Biochemist: The target is a DinB family protein from Flavobacteriales: MNKDESVYVILHEILTEQQELLQKVSTEIYTHQIPSLDNSTIGGHTRHIIEFLEILRNSYHTNQINYDERQRNLELEKNPEKAMEVIFEILSNIDLPNKNLILKQTVGTVSLEIPTNFYRELLYNIEHCIHHQALIKVAFNEMKMSHLLNKNFGIAPSTIQYRETQNLN

The starting design is a 66-residue minibinder: MDEEYRELYKKVARRLFKKYPQTAMKFQREYFRVLAKSGDYEKAYEEARASLSEEELREFYEVYAQ

Modelled complex:
Amino acid sequence: MNKDESVYVILHEILTEQQELLQKVSTEIYTHQIPSLDNSTIGGHTRHIIEFLEILRNSYHTNQINYDERQRNLELEKNPEKAMEVIFEILSNIDLPNKNLILKQTVGTVSLEIPTNFYRELLYNIEHCIHHQALIKVAFNEMKMSHLLNKNFGIAPSTIQYRETQNLN
Amino acid sequence: MDEEYRELYKKVARRLFKKYPQTAMKFQREYFRVLAKSGDYEKAYEEARASLSEEELREFYEVYAQ
């Protein structure tokens, strides 16, 4: 087993946690504005996760990646069932061989072109997803709904894997 | 690696998601869990299928039919 291939497993674990959350929330909860998060919604954070991953998947075709040019699909922000569907399709089609890419990004007034590769960008998207999942946890705490979260939601996958091996004795 | 089972997985998983999304997500989760441990597409497919309950298996075979 190639260790680089374990990046897909990590992504699958964290996005499966996201799908399981989406099965438990109504549209009203999904779109509820959270004052402590500058009135953002669980739907907005979920859309952001999905759109970065879609940009990454599409970069395989062009060999270039630019997260600033993501196409915003507001349906993902308002419809948890659609978000679950798109996550499922991403997971079904993201297990691709590594390849070299060019990251294009503007930071302030500086335009950057950085050599990268598909697996490095998968790792970035894993951290990006965990970041938004941590914000979603804040939303659930504010709504007094933390009991709906799986206990591993937003927790680093290496920590989850370690726990699973220790539970066998 | 046997790409035959990878493509079979994709077809069945997509069909299953359209009609039985909870079963599809369980099937996908188990497939990739086994694939990560074994590197074996056939084993991943067969063990994921075997992990399904009796009702989930009926759903699986309903959409598997050609």

Where do they meet?

Structural biologist: On a helical face of the target. Binder Ala13 and Phe17 in helix 1, with Ala24, Met25 and Gln28 in helix 2, surround target Phe88, while binder arginines pair with target Glu20, Glu89 and Asp95. All structures and outcomes here are computed, with nothing measured in a lab.

Biochemist: Call the best design so far the reference, beginning with this one. What does the binder substitution p.Phe32Gly do?

Structural biologist: It is predicted to improve binding and becomes the reference. The helix 2 ring rested against target His12, whereas glycine only grazes His12 and Glu13. Binder Tyr9 now reaches target His12, and binder Gln28 hydrogen-bonds to target His12 and Thr16. Removing bulk may let the helix settle closer.

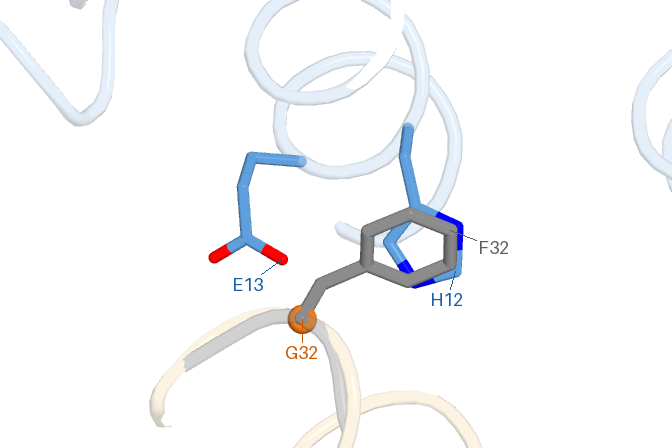
Binder p.Phe32Gly near target His12 and Glu13, with the old side chain gray, the new residue orange and target residues blue. In every panel, a dashed line is a polar contact in that particular model; the text follows the consensus of the predictions, so the two can differ.

Biochemist: What about p.Phe17Tyr with p.Arg29His?

Structural biologist: The pair is predicted to impair binding. Binder Tyr17 keeps the ring's contacts with target Glu85 and Phe88. Binder Arg29, in helix 2, formed salt bridges to target Glu13, Glu17 and Glu20; histidine replaces them with packing and a hydrogen bond at Glu20. Either substitution could be responsible.

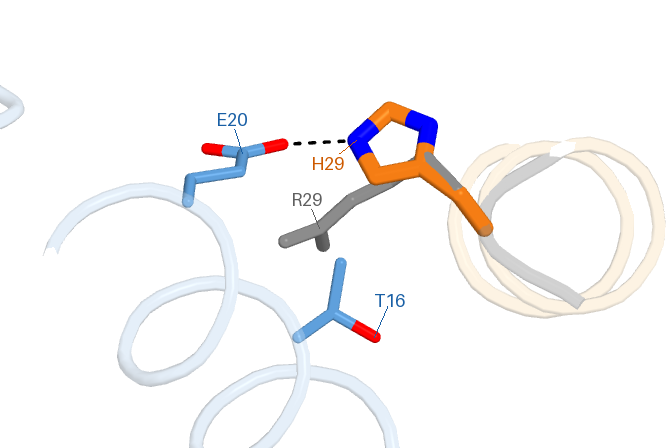
Binder p.Arg29His with target Thr16 and Glu20.

Biochemist: And p.Arg33Ile?

Structural biologist: Predicted binding is essentially unchanged, so the reference stays. This helix 2 arginine only brushed target Glu13, and isoleucine finds no lasting partner. The binder shifts, but the position seems peripheral.

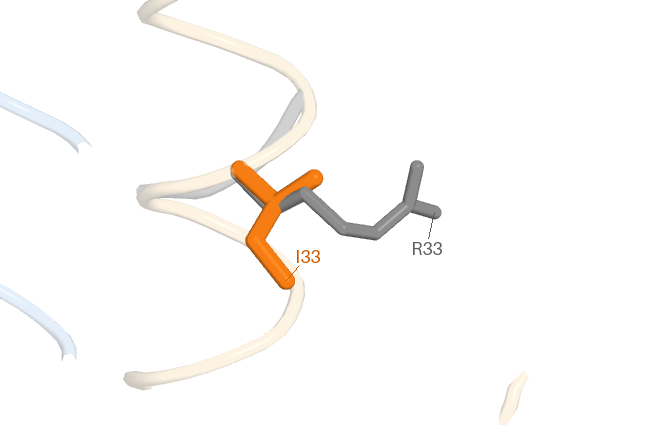
Binder p.Arg33Ile, with no target residue close enough to draw.

Biochemist: How does p.Phe17Tyr fare alone?

Structural biologist: It is predicted to destabilize the complex. The ring still meets target Glu85 and Phe88, but binder Gln28 loses its hydrogen bonds to target Thr16 and Gln19. Accommodating the added hydroxyl may disturb the neighboring helix.

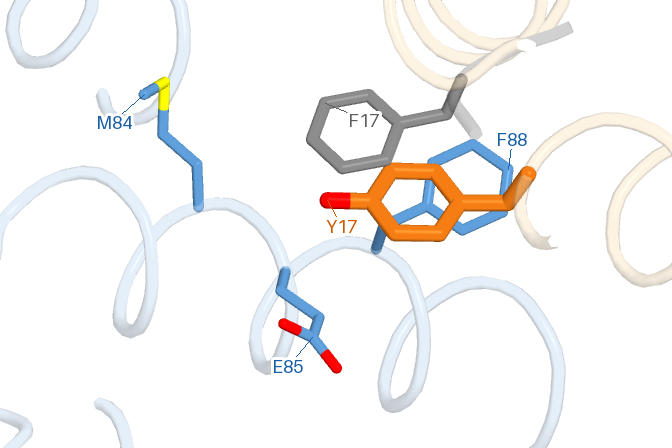
Binder p.Phe17Tyr with target Met84, Glu85 and Phe88.

Biochemist: Suppose p.Arg29His accompanies p.Arg33Ile?

Structural biologist: That mutant is predicted to impair binding severely. The binder shifts, its His29 touches target Glu13 without arginine's salt bridges, and its Ile33 skims target Val9. Since the isoleucine alone is tolerated, I suspect the histidine, or the loss of both positive charges beside an acidic patch.

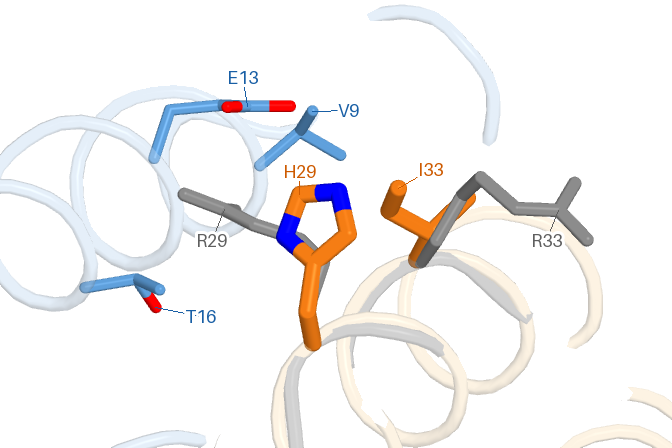
Binder p.Arg29His and p.Arg33Ile with target Val9, Glu13 and Thr16.

Biochemist: What happens with p.Arg6Met and p.Gln28Pro?

Structural biologist: Together they are predicted to destabilize the complex greatly. Binder Arg6, in helix 1, paired with target Glu5 and Asp95, while binder Gln28 engaged target His12, Thr16, Gln19 and Phe88. The mutant cannot be placed reliably, so its contacts are unknown. Proline may distort helix 2, but its effect isn't isolated.

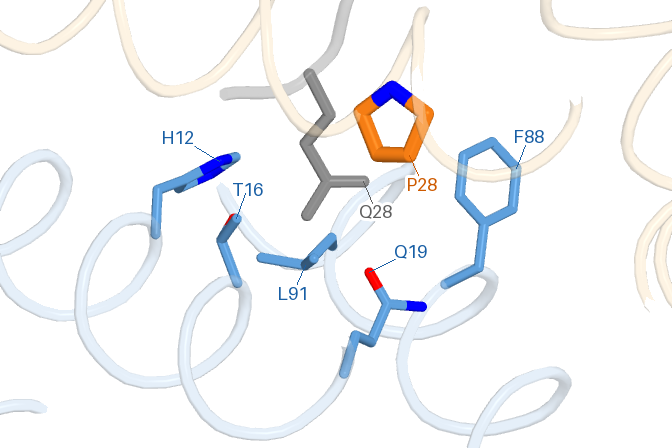
Binder p.Gln28Pro with target His12, Thr16, Gln19, Phe88 and Leu91.

Biochemist: And p.Gln28Arg by itself?

Structural biologist: It is predicted to impair binding sharply, again leaving the binder's placement uncertain. Glutamine both donates and accepts hydrogen bonds, and a longer, charged arginine probably fits poorly among target Thr16, Gln19 and Phe88.

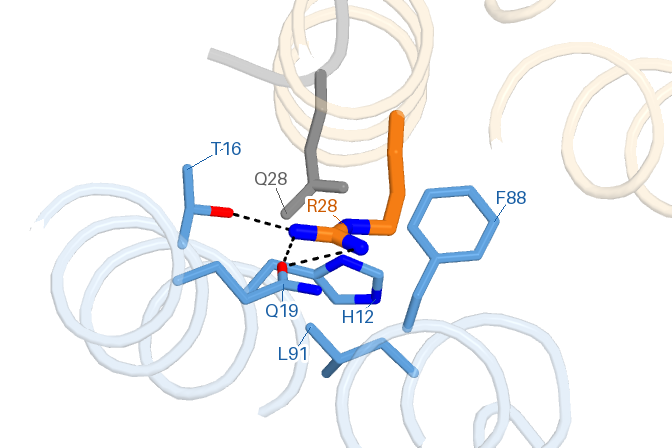
Binder p.Gln28Arg with target His12, Thr16, Gln19, Phe88 and Leu91.

Biochemist: What does p.Lys10Gln do in helix 1?

Structural biologist: This substitution is predicted to destabilize the complex. Lysine lightly touched target Ser92 and Asp95; glutamine lies against Ser92 and hydrogen-bonds to the Asp95 backbone. However, the binder moves and its Gln28 loses the bonds to target Thr16 and Gln19, which may outweigh the local gain.

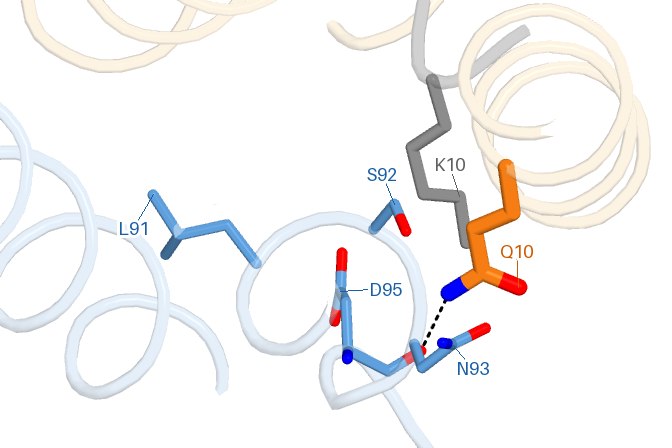
Binder p.Lys10Gln with target Leu91, Ser92, Asn93 and Asp95.

Biochemist: How about p.Gln22Lys with p.Met25Ile, both in helix 2?

Structural biologist: They are predicted to stabilize the complex, and both enter the reference. Binder Lys22 rests on target Gln23, which glutamine scarcely reached. Binder Ile25 keeps methionine's contacts with target Gln19 and Gln23 and adds Glu20. As the binder repositions, its Tyr9 meets target Phe88 and its Lys10 hydrogen-bonds to target Asn93. This mutant alone cannot apportion the credit.

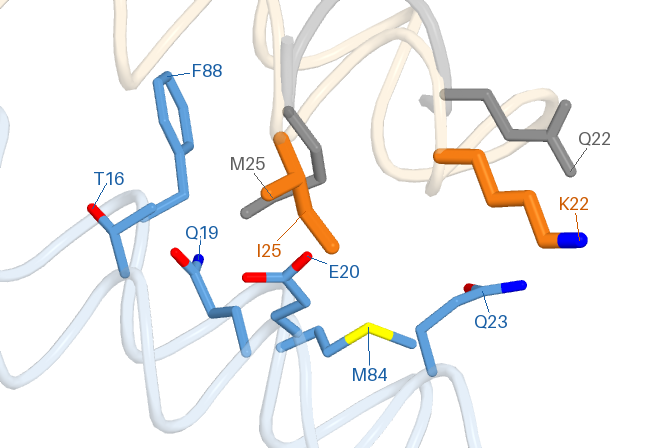
Binder p.Gln22Lys and p.Met25Ile with target residues including Gln19, Glu20 and Gln23.

Biochemist: On that reference, what does p.Arg29His do alone?

Structural biologist: It is predicted to impair binding greatly. Contact with target Thr16 survives, but the salt bridge to target Glu20 becomes a hydrogen bond and the binder shifts. Shorter and mostly uncharged, histidine seems a poor match for this acidic patch.

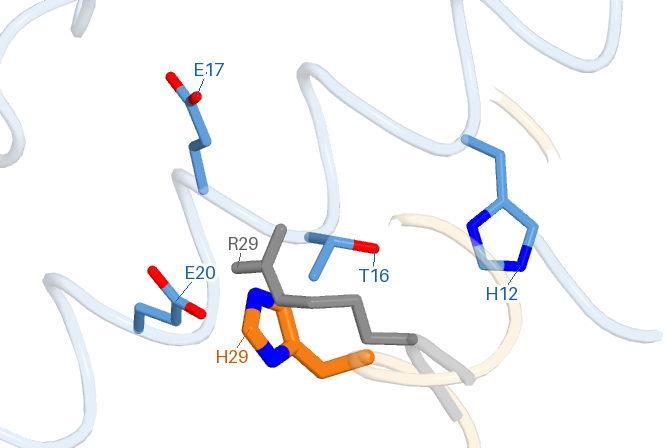
Binder p.Arg29His with target His12, Thr16, Glu17 and Glu20.

Biochemist: And p.Phe17Tyr in this background?

Structural biologist: Here it is predicted to destabilize the complex severely. Phenylalanine lay against target Gln19, Met84 and Phe88; tyrosine meets Glu85 and Phe88. The binder moves, and its Tyr9 and Arg14 leave target Phe88. The site apparently has little tolerance for a polar tip on the ring.

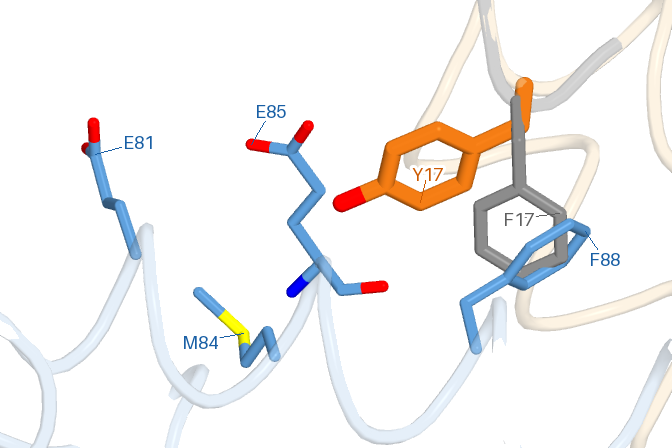
Binder p.Phe17Tyr with target Glu81, Met84, Glu85 and Phe88.

Biochemist: What about p.Leu35Lys?

Structural biologist: The lysine is predicted to improve binding and joins the reference. Neither side chain at this helix 2 position touches the target consistently, so contacts don't explain the gain. Added positive charge might suit the acidic target surface.

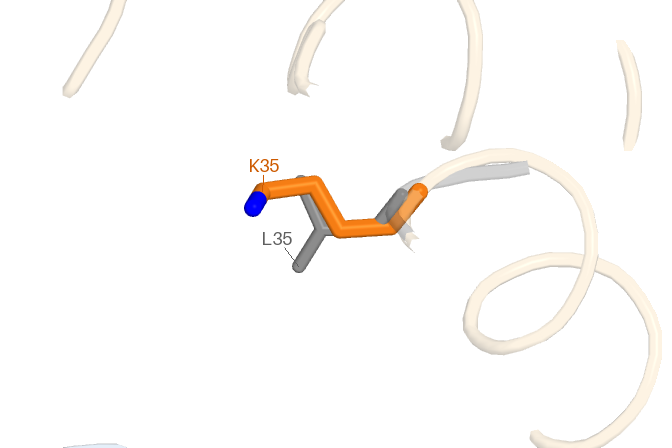
Binder p.Leu35Lys, with no target residue near enough to show.

Biochemist: What if p.Ile25Met restores the original residue?

Structural biologist: Reverting is predicted to impair binding sharply. Both residues contact target Gln19, Glu20 and Gln23, although binder Pro21 trades target Met84 for Gln23. Isoleucine therefore matters in this background, perhaps because a compact, branched side chain seats the helix better than flexible methionine.

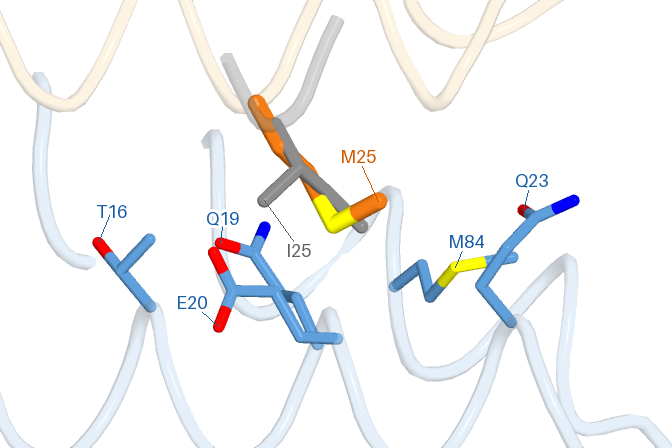
Binder p.Ile25Met with target Thr16, Gln19, Glu20, Gln23 and Met84.

Biochemist: How does p.Tyr9Phe fare in helix 1?

Structural biologist: Losing the hydroxyl is predicted to destabilize the complex. Either ring sits against target Phe88, and binder Arg33 even gains a salt bridge to target Glu13, so the contacts leave this result unexplained.

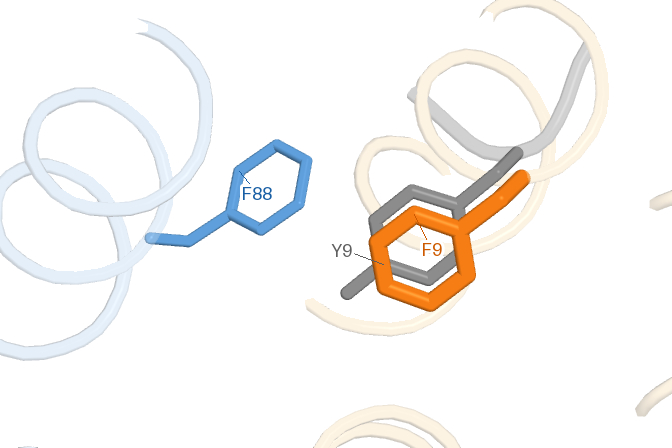
Binder p.Tyr9Phe with target Phe88.

Biochemist: And p.Ile25Val?

Structural biologist: Predicted binding stays about level, and the reference keeps isoleucine. Valine holds on to target Gln19 and Glu20 but falls short of Gln23. Both side chains branch next to the backbone, suggesting that shape matters more than reach.

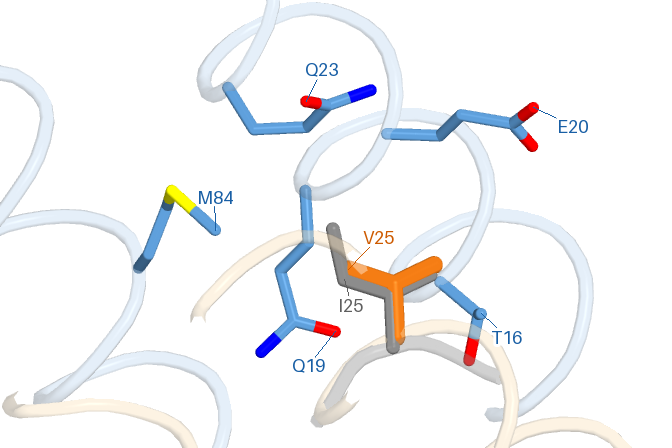
Binder p.Ile25Val with target Thr16, Gln19, Glu20, Gln23 and Met84.

Biochemist: What comes of p.Phe17Met with p.Lys18Arg?

Structural biologist: This helix 1 pair is predicted to impair binding. Methionine retains target Met84 and Phe88 but exchanges Gln19 for Glu85. Binder Lys18 had a salt bridge to target Glu85, which arginine hardly touches. The missing ring, the missing bridge or both could account for it.

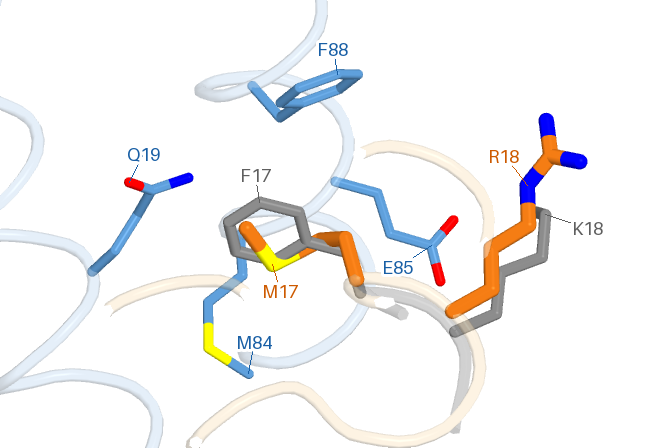
Binder p.Phe17Met and p.Lys18Arg with target Gln19, Met84, Glu85 and Phe88.

Biochemist: What does p.Gly32Asn do?

Structural biologist: It leaves the predicted stability of the complex much the same, so glycine stays. Asparagine makes fuller contact with target His12, and binder Lys35 pairs with target Asp95, while binder Phe17 loses target Met84. There seems to be room for a modest side chain.

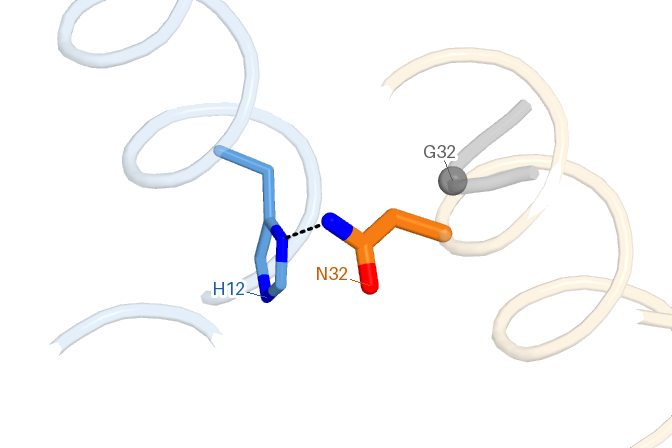
Binder p.Gly32Asn with target His12.

Biochemist: Which design is best overall?

Structural biologist: The one carrying p.Gln22Lys, p.Met25Ile, p.Phe32Gly and p.Leu35Lys. Together they are predicted to improve binding greatly over the start, with a confidently modelled interface. Its sequence is: MDEEYRELYKKVARRLFKKYPKTAIKFQREYGRVKAKSGDYEKAYEEARASLSEEELREFYEVYAQ

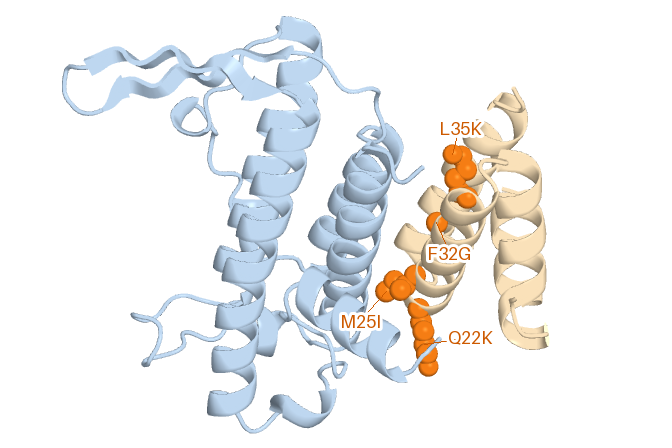
The final complex, with the target pale blue, the binder pale orange and side chains that differ from the start as orange spheres.

Biochemist: So what does this target want from a binder?

Structural biologist: The predictions favor covering target Phe88 with binder Tyr9, Ala13, Arg14 and Phe17. The rings aren't interchangeable: position 9 prefers tyrosine and position 17 phenylalanine. Around them, binder Arg14 and Lys18 pair with target Glu89 and Glu85, and binder Lys10 hydrogen-bonds to target Ser92 and Asn93.

On binder helix 2, they favor isoleucine or valine at 25, glutamine at 28 to bond with target Thr16 and Gln19, and arginine at 29 for target Glu13 and Glu20. A small residue suits 32, and lysine helps at 35 without a steady partner. They argue against glutamine at 10, methionine at 25, arginine or probably proline at 28, histidine at 29 and bulky phenylalanine at 32.